# Reading a nanobody interface one mutation at a time

The target is the formamidopyrimidine-DNA glycosylase catalytic domain-containing protein from the FCB group.

Target sequence: MELPEMTRIGGQLKEELLSKSFTELIFTDKVNKLAEWGFINLRQCDITGSKITNVRSNGHYVFIEMESGFSLVFGDLVGKILYHKKKEDISAKFTLAFVLSDNSVLTFHTSLYGYAIALTQEEIDEHKYIGHSGISPLDN

Starting nanobody: QVQLVESGGGLVQAGGSLRLSCAASGFTSSPKYVAWYRQAPGKEREWVAAILPKSGELKYADSVKGRFTISRDNAKNTVYLQMNSLKPEDTAVYYCYVFSYGSYWGQGTQVTVSA

Modelled complex:
Amino acid sequence: MELPEMTRIGGQLKEELLSKSFTELIFTDKVNKLAEWGFINLRQCDITGSKITNVRSNGHYVFIEMESGFSLVFGDLVGKILYHKKKEDISAKFTLAFVLSDNSVLTFHTSLYGYAIALTQEEIDEHKYIGHSGISPLDN
Amino acid sequence: QVQLVESGGGLVQAGGSLRLSCAASGFTSSPKYVAWYRQAPGKEREWVAAILPKSGELKYADSVKGRFTISRDNAKNTVYLQMNSLKPEDTAVYYCYVFSYGSYWGQGTQVTVSA
């Protein structure tokens, strides 16, 4: 995804997600390989039950910050991040879906790779790419 | 074997205090995240408080700020939740949670706050 698109997605998600919480995650089989590659940790890290307090972007990544101190981080994907007011509105394929406390749904889809990963701020600061504006594994 | 054992729950009158303990054992590496969650009957489980072990930063849900204190005794490998000024809406099963290479949950301890 290009830098302007990640910034736009961040702004749109902020409008939709603030004060909601994740209640359920729906995984497809594609998650397994992305998890092996270190792009997704959401089978191991439980992000449910915490209120979303902010959504921001550093141009490369979107950070969905929660009261718990975890951030759900999206970036470096070959695909789409879409918000749906209800499950019935989902018309496109997805890799992973996030059900919100009001039964709205956020979908993450990638055709190859991309982060959908839960990290604390300490882990973000230590991450080779995610915490460092202008650096991406794809730029190597 | 990873084990988390909660204790300290019980029945208390509104305005009272309780201290919950979570004894952790069997971890081969330092935890990345330590927290308390709770689940009231008929409700979704919710996050209550956390420690980020590396920095020592403490975090609290708005509903418990100023009333609850999370703390840790590294020598005993134990996490505490001091709950003061308890309200009936604090009635729940309280769970210890640790994230390391995976999520680990305790069995839970019941806290009941009577009017």

Every structure here, and every gain, loss or tie in affinity, is a computed estimate and not a laboratory measurement. Residues are numbered sequentially along each chain shown, not by an antibody scheme.

## CDR2 and CDR1 beside the acidic helix

The first round paired S55->R in CDR2 with Y101->N in CDR3. The binder's S55 hydrogen-bonded to the target's E122 through both its backbone and its side chain, while Y101 only grazed the target's Q44. Flag on S55->R + Y101->N: possible affinity gain, by prediction, and the pair became the template. R55 kept the backbone hydrogen bond to E122, packed against E122 and D125, and formed a salt bridge with D125. N101 still only grazed Q44. The new pairing of opposite charges may have helped, but the two mutations were never separated.

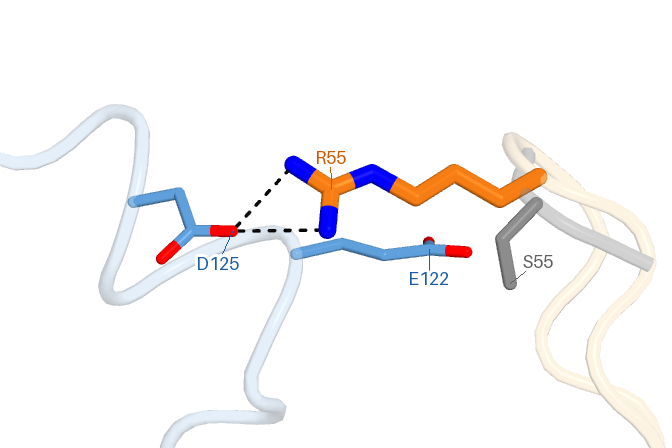
Binder mutation S55->R, with the old side chain in gray, the new one in orange and target residues E122 and D125 in blue. The close-ups each come from a single predicted structure, whose polar contacts are dashed; the text follows the consensus of the predictions, so the two can differ.

The next round tried K32->N in CDR1. In this template K32 made only slight contact with the target's E123. With K32->N introduced, the predicted affinity of the binder for the target held about steady, and the template stayed as it was. N32 made no lasting contact. Asparagine lacks lysine's positive charge, but the contact given up was already weak, which may be why so little changed.

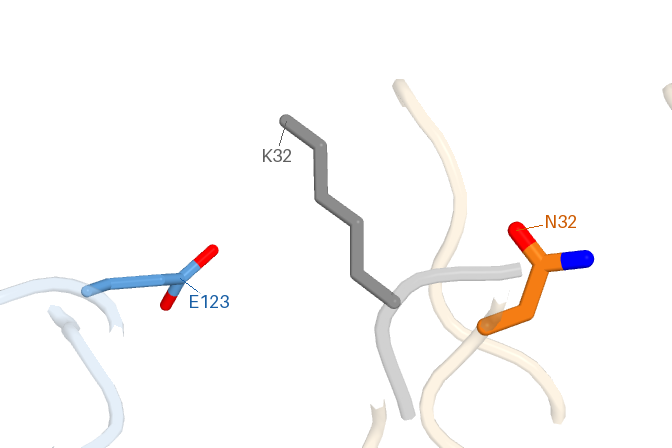
Binder mutation K32->N near target residue E123.

Then came L52->R in CDR2. L52 packed its nonpolar side chain on the target's T120 and E122. Should the binder carry L52->R, its affinity for the target was predicted to fall by a large margin, so the mutation was dropped. R52 hardly met T120 or E122, and the neighboring K54 lost its salt bridge with the target's E126. A likely reason is that a long, charged side chain was a poor substitute for a compact nonpolar one here.

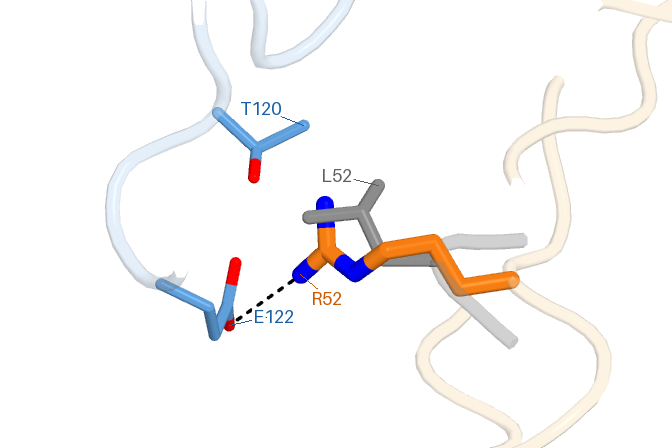
Binder mutation L52->R beside target residues T120 and E122.

## CDR3 against the loop and strand

Attention moved to CDR3 with F99->Y. F99 packed on the target's Q44, C45 and F70. F99->Y was predicted likely, relative to the template, to be beneficial for binding the target, and it was carried forward. Y99 kept all three packing contacts and added a hydrogen bond to the target's N41. Tyrosine is phenylalanine plus a hydroxyl group, so the likely advantage was a polar contact gained without giving up the ring.

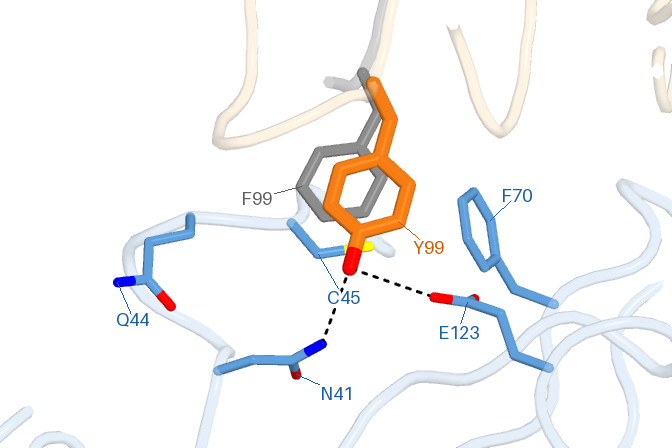
Binder mutation F99->Y among target residues N41, Q44, C45, F70 and E123.

The following round combined Y97->H with S103->N, both in CDR3. Y97 packed on the target's D46 and hydrogen-bonded to its backbone. S103 shared a backbone-to-backbone hydrogen bond with Q44, and its side chain bonded to the backbones of Q44 and D46. Introduced into the binder, Y97->H + S103->N gave a predicted affinity that was severely compromised, and the template was kept. H97 had no lasting contact, and N103 packed on Q44 and C45 but lost the hydrogen bonds. The loss of polar contacts at both positions probably mattered, though the round cannot divide the blame.

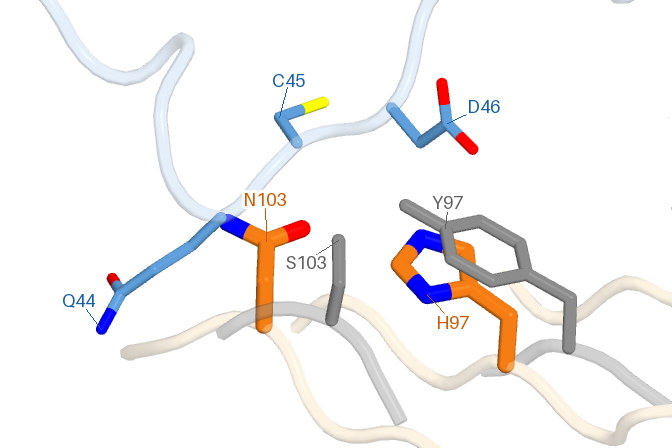
Binder mutations Y97->H and S103->N near target residues Q44, C45 and D46.

Another pair joined Y33->S in CDR1 to S103->D in CDR3. Y33 packed on the target's S68 and F70 and hydrogen-bonded to the backbone of S68, while S103 held its bonds to Q44 and D46. Flag on Y33->S + S103->D: possible affinity loss, predicted to be large, and the pair was rejected. The modelling did not settle on a reliable placement, so the new contacts are unknown. Serine has no aromatic ring to replace tyrosine's packing, which may be part of the reason.

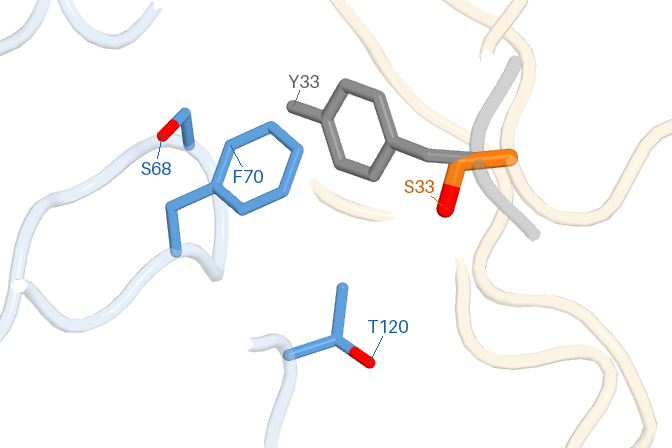
Binder mutation Y33->S, laid onto the earlier design's pose, with target residues S68, F70 and T120.

Y97->N + S103->E changed the same two CDR3 positions as the earlier histidine and asparagine pair. The residues being replaced were again Y97, on D46, and S103, bonded to Q44 and D46. With both mutations introduced, the predicted affinity of the binder for the target fell sharply, and the template stood. No dependable contacts could be read from the model. One plausible factor is that glutamate brought a negative charge close to the target's acidic D46.

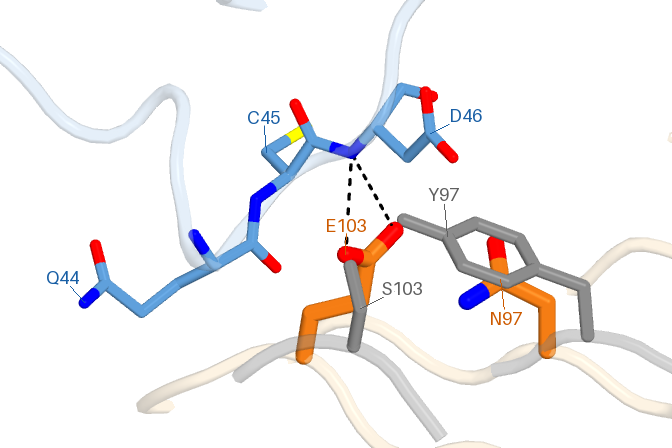
Binder mutations Y97->N and S103->E near target residues Q44, C45 and D46.

## CDR2 and CDR3 around the strands

L52->F put a larger nonpolar residue where leucine had packed on T120 and E122. Should the binder carry L52->F, its affinity for the target was predicted to hold about steady, so the template was unchanged. F52 packed on the target's G69 and T120, while Y99 lost its hydrogen bond to N41. Both side chains are nonpolar, which may explain why one could stand in for the other.

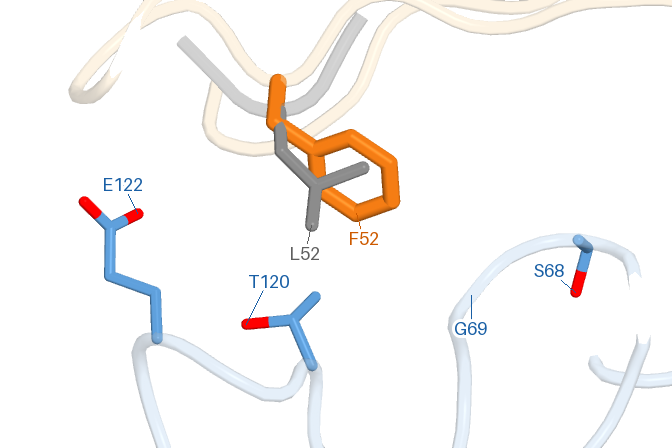
Binder mutation L52->F near target residues S68, G69, T120 and E122.

A broader round made four changes: Y33->R + L52->R + Y97->K + Y99->F. They replaced Y33 on S68 and F70, L52 on T120 and E122, Y97 on D46, and Y99, which packed on Q44, C45 and F70 and bonded to N41. The set was predicted likely, relative to the template, to be strongly detrimental to binding the target, and none of it was kept. No trustworthy arrangement emerged from the model. L52->R alone had already been predicted to be very costly, so it probably contributed; the shares of the other three are unresolved.

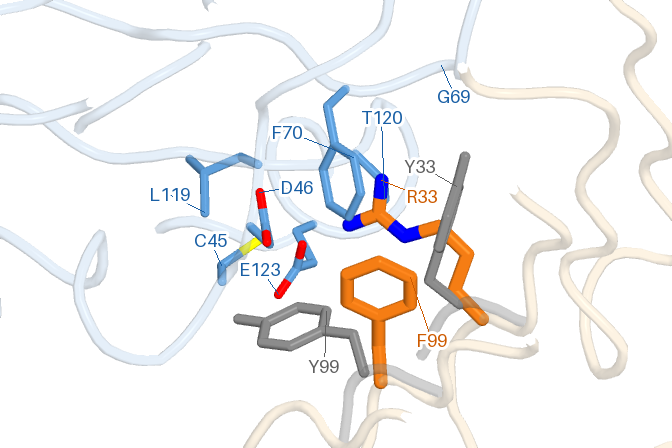
Binder mutations Y33->R and Y99->F, laid onto the earlier design's pose, with target residues C45, D46, G69, F70, L119, T120 and E123.

Next came V34->M + L52->F + R55->S + S103->G. V34 had no lasting target contact, and L52 packed on T120 and E122. R55 held E122 and the salt bridge with D125, while S103 bonded to Q44 and D46. Introduced into the binder, the four gave a predicted affinity that was improved, and together they became the template. F52 packed on G69 and T120, S55 only brushed E122, and G103 kept just the backbone-to-backbone bond with Q44. K32 and Y99 both gained packing on E123. The listed contacts do not clearly explain the gain, since several were lost, and no single mutation can claim it.

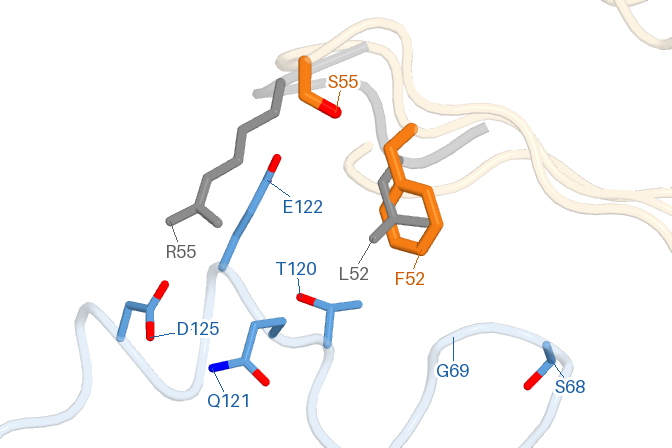
Binder mutations L52->F and R55->S near target residues S68, G69, T120, Q121, E122 and D125.

Four more changes followed: F52->I + Y97->P + Y99->E + G103->S. F52 packed on G69 and T120, and Y97 packed on and bonded to D46. Y99 now packed on C45, F70 and E123 and hydrogen-bonded to E123, while G103 shared its backbone bond with Q44. Flag on this set: possible affinity loss, predicted to be large, and the template remained. The new contacts could not be modelled with confidence. Glutamate at 99 would sit near the target's E123, so repulsion between like charges is one possible cause among four mutations.

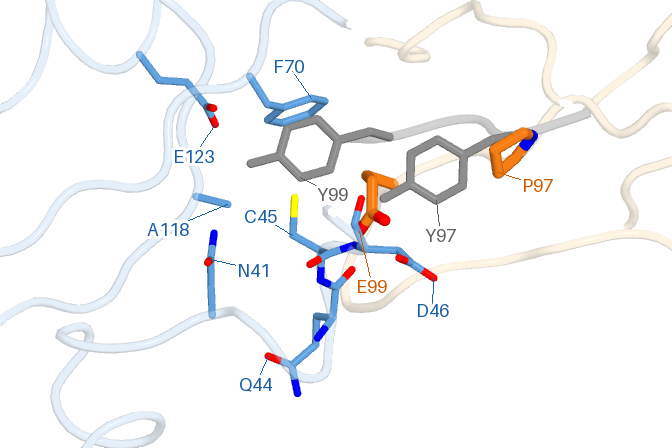
Binder mutations Y97->P and Y99->E, laid onto the earlier design's pose, with target residues N41, Q44, C45, D46, F70, A118 and E123.

## Aromatic and charged anchors

Y33->I + K54->G touched CDR1 and CDR2. Y33 packed on S68 and F70 and bonded to the S68 backbone; K54 packed on E122 and formed a salt bridge with E126. With the pair introduced, the predicted affinity of the binder for the target fell steeply, and the pair was discarded. I33 packed on F70 and T120 but lost the hydrogen bond, and G54 had no lasting contact. Glycine cannot replace lysine's charge, a likely part of the loss.

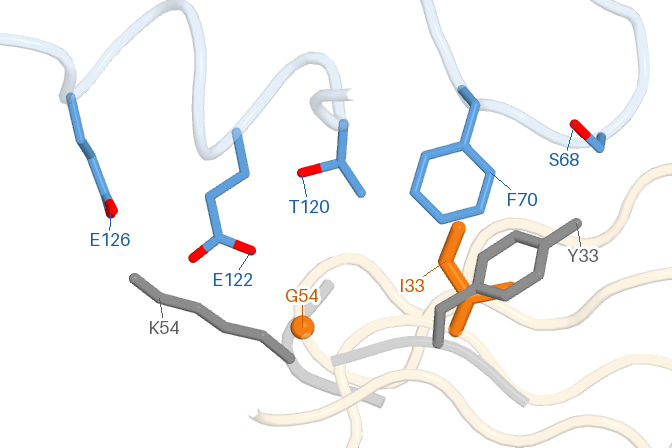
Binder mutations Y33->I and K54->G near target residues S68, F70, T120, E122 and E126.

Y33->R then tested that CDR1 position alone, replacing the same tyrosine contacts with S68 and F70. Should the binder carry Y33->R, its affinity for the target was predicted to fall greatly, and the template held. R33 still bonded to the S68 backbone and packed on F70, but its packing on S68 was gone. Since the hydrogen bond survived, losing the aromatic ring is the likelier problem.

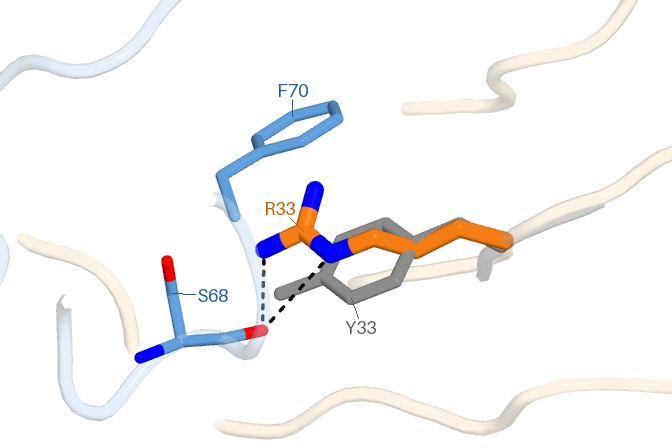
Binder mutation Y33->R near target residues S68 and F70.

F52->H + Y99->M replaced two aromatic residues, F52 on G69 and T120, and Y99 on C45, F70 and E123. The pair was predicted likely, relative to the template, to be highly detrimental to binding the target, and it was set aside. H52 bonded to the S68 backbone and packed on G69 but not T120. M99 kept C45 and F70 but lost E123. Methionine has no hydroxyl to replace tyrosine's, which may have contributed.

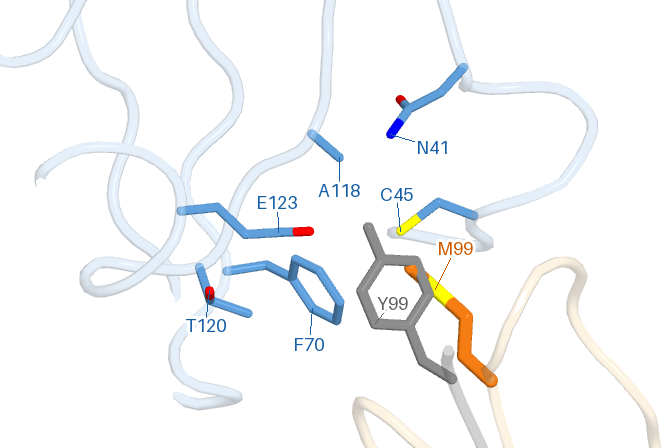
Binder mutation Y99->M among target residues N41, C45, F70, A118, T120 and E123.

Y97->H returned, this time alone. Y97 still packed on D46 and hydrogen-bonded to its backbone. Introduced into the binder, Y97->H gave a predicted affinity that was badly compromised, and tyrosine stayed. H97 made no lasting target contact. Histidine is aromatic too, so a ring by itself was apparently not enough; its smaller size may be why it fell short.

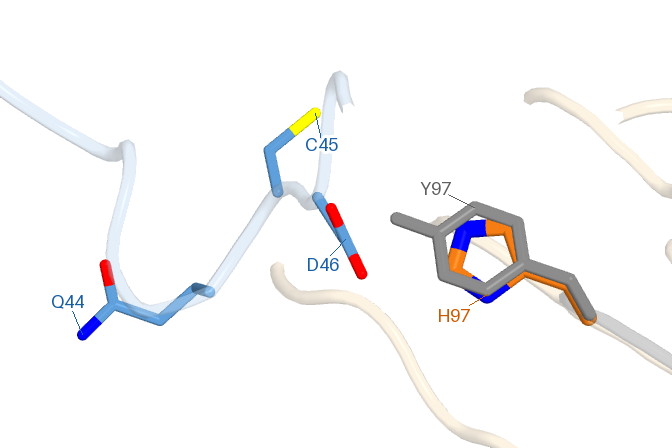
Binder mutation Y97->H near target residues Q44, C45 and D46.

F52->H + S55->G altered CDR2, where F52 packed on G69 and T120 and S55 only brushed E122. Flag on F52->H + S55->G: possible affinity loss, predicted to be large, and neither was adopted. H52 kept both packing contacts and bonded to the S68 backbone, and G55 gained a backbone hydrogen bond to E122. Elsewhere, K32 and Y99 lost their packing on E123. The local contacts do not explain so large a drop, though histidine's greater polarity may have suited this spot poorly.

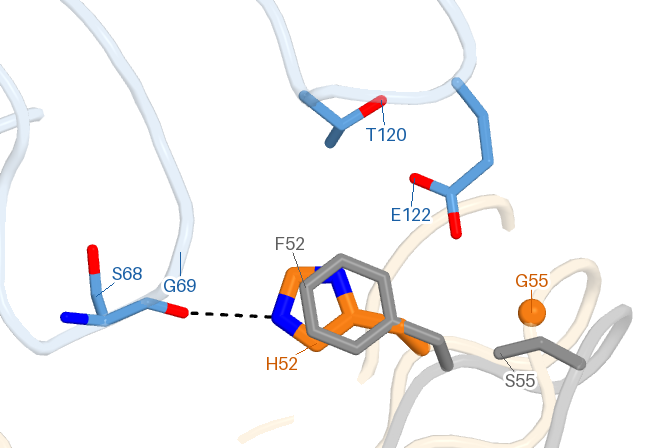
Binder mutations F52->H and S55->G near target residues S68, G69, T120 and E122.

Y97->D placed an acidic side chain where tyrosine had packed on and bonded to D46. With Y97->D introduced, the predicted affinity of the binder for the target fell dramatically, and the template was retained. The model gave no firm position for the new side chain. Repulsion between two negative charges, D97 on the binder and D46 on the target, is a reasonable inference.

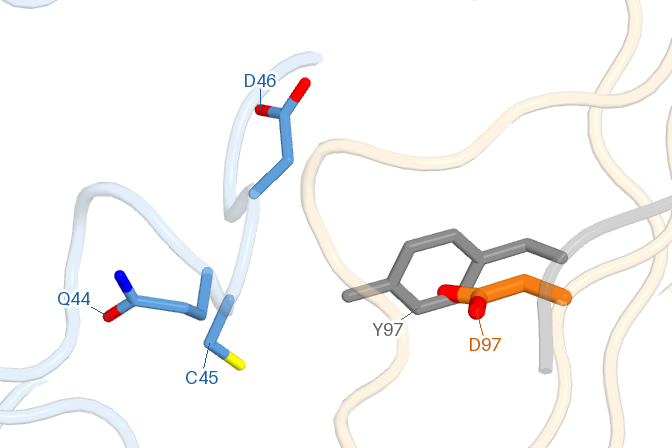
Binder mutation Y97->D near target residues Q44, C45 and D46.

The best design overall is therefore the template set by V34->M + L52->F + R55->S + S103->G. Relative to the start it carries V34->M, L52->F, F99->Y, Y101->N and S103->G, with position 55 back to serine. Its affinity is predicted to be far better than the starting design's.

Final nanobody: QVQLVESGGGLVQAGGSLRLSCAASGFTSSPKYMAWYRQAPGKEREWVAAIFPKSGELKYADSVKGRFTISRDNAKNTVYLQMNSLKPEDTAVYYCYVYSNGGYWGQGTQVTVSA

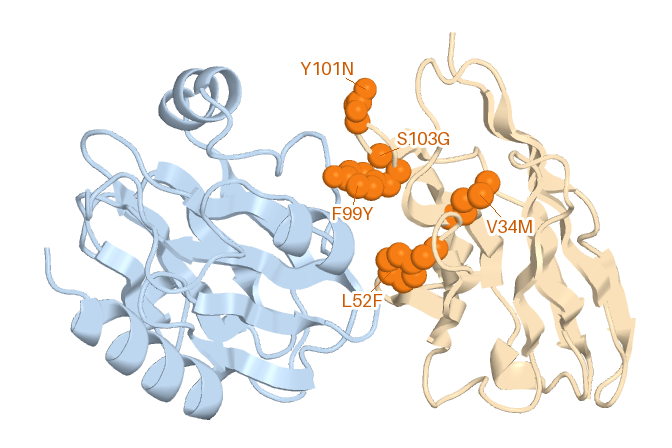
The whole final complex, with the target in pale blue, the binder in pale orange and the side chains that differ from the start as orange spheres.

## What this target wants from a binder

The predictions favor tyrosine at binder positions 33 and 97. Y33 meets the target's S68 and F70, and arginine there was predicted to be far worse even alone; serine and isoleucine failed only in company. Y97 meets D46, and histidine and aspartate were each predicted to be very costly alone. Position 99 favors tyrosine over phenylalanine, for a ring that packs on C45 and F70 and a hydroxyl that can add a polar contact. Methionine and glutamate fared badly there, but only within groups.

Position 52 favors a nonpolar side chain against T120. Leucine and phenylalanine were predicted to be about equal, arginine much worse, and histidine poor in both of its pairings. Isoleucine was tried only within a losing group, so it remains unresolved. At 103, serine and glycine both appeared in good templates, while asparagine, aspartate and glutamate appeared only in losing pairs.

The target's acidic E122, E123 and E126 make a positive charge sensible at position 54, though K54->G was never tested alone. Position 32 was more forgiving when tested in an early template, and 55 accepted either arginine or serine in improved designs. The main things to avoid are an acidic residue facing D46 and a charged one in the nonpolar spot at 52.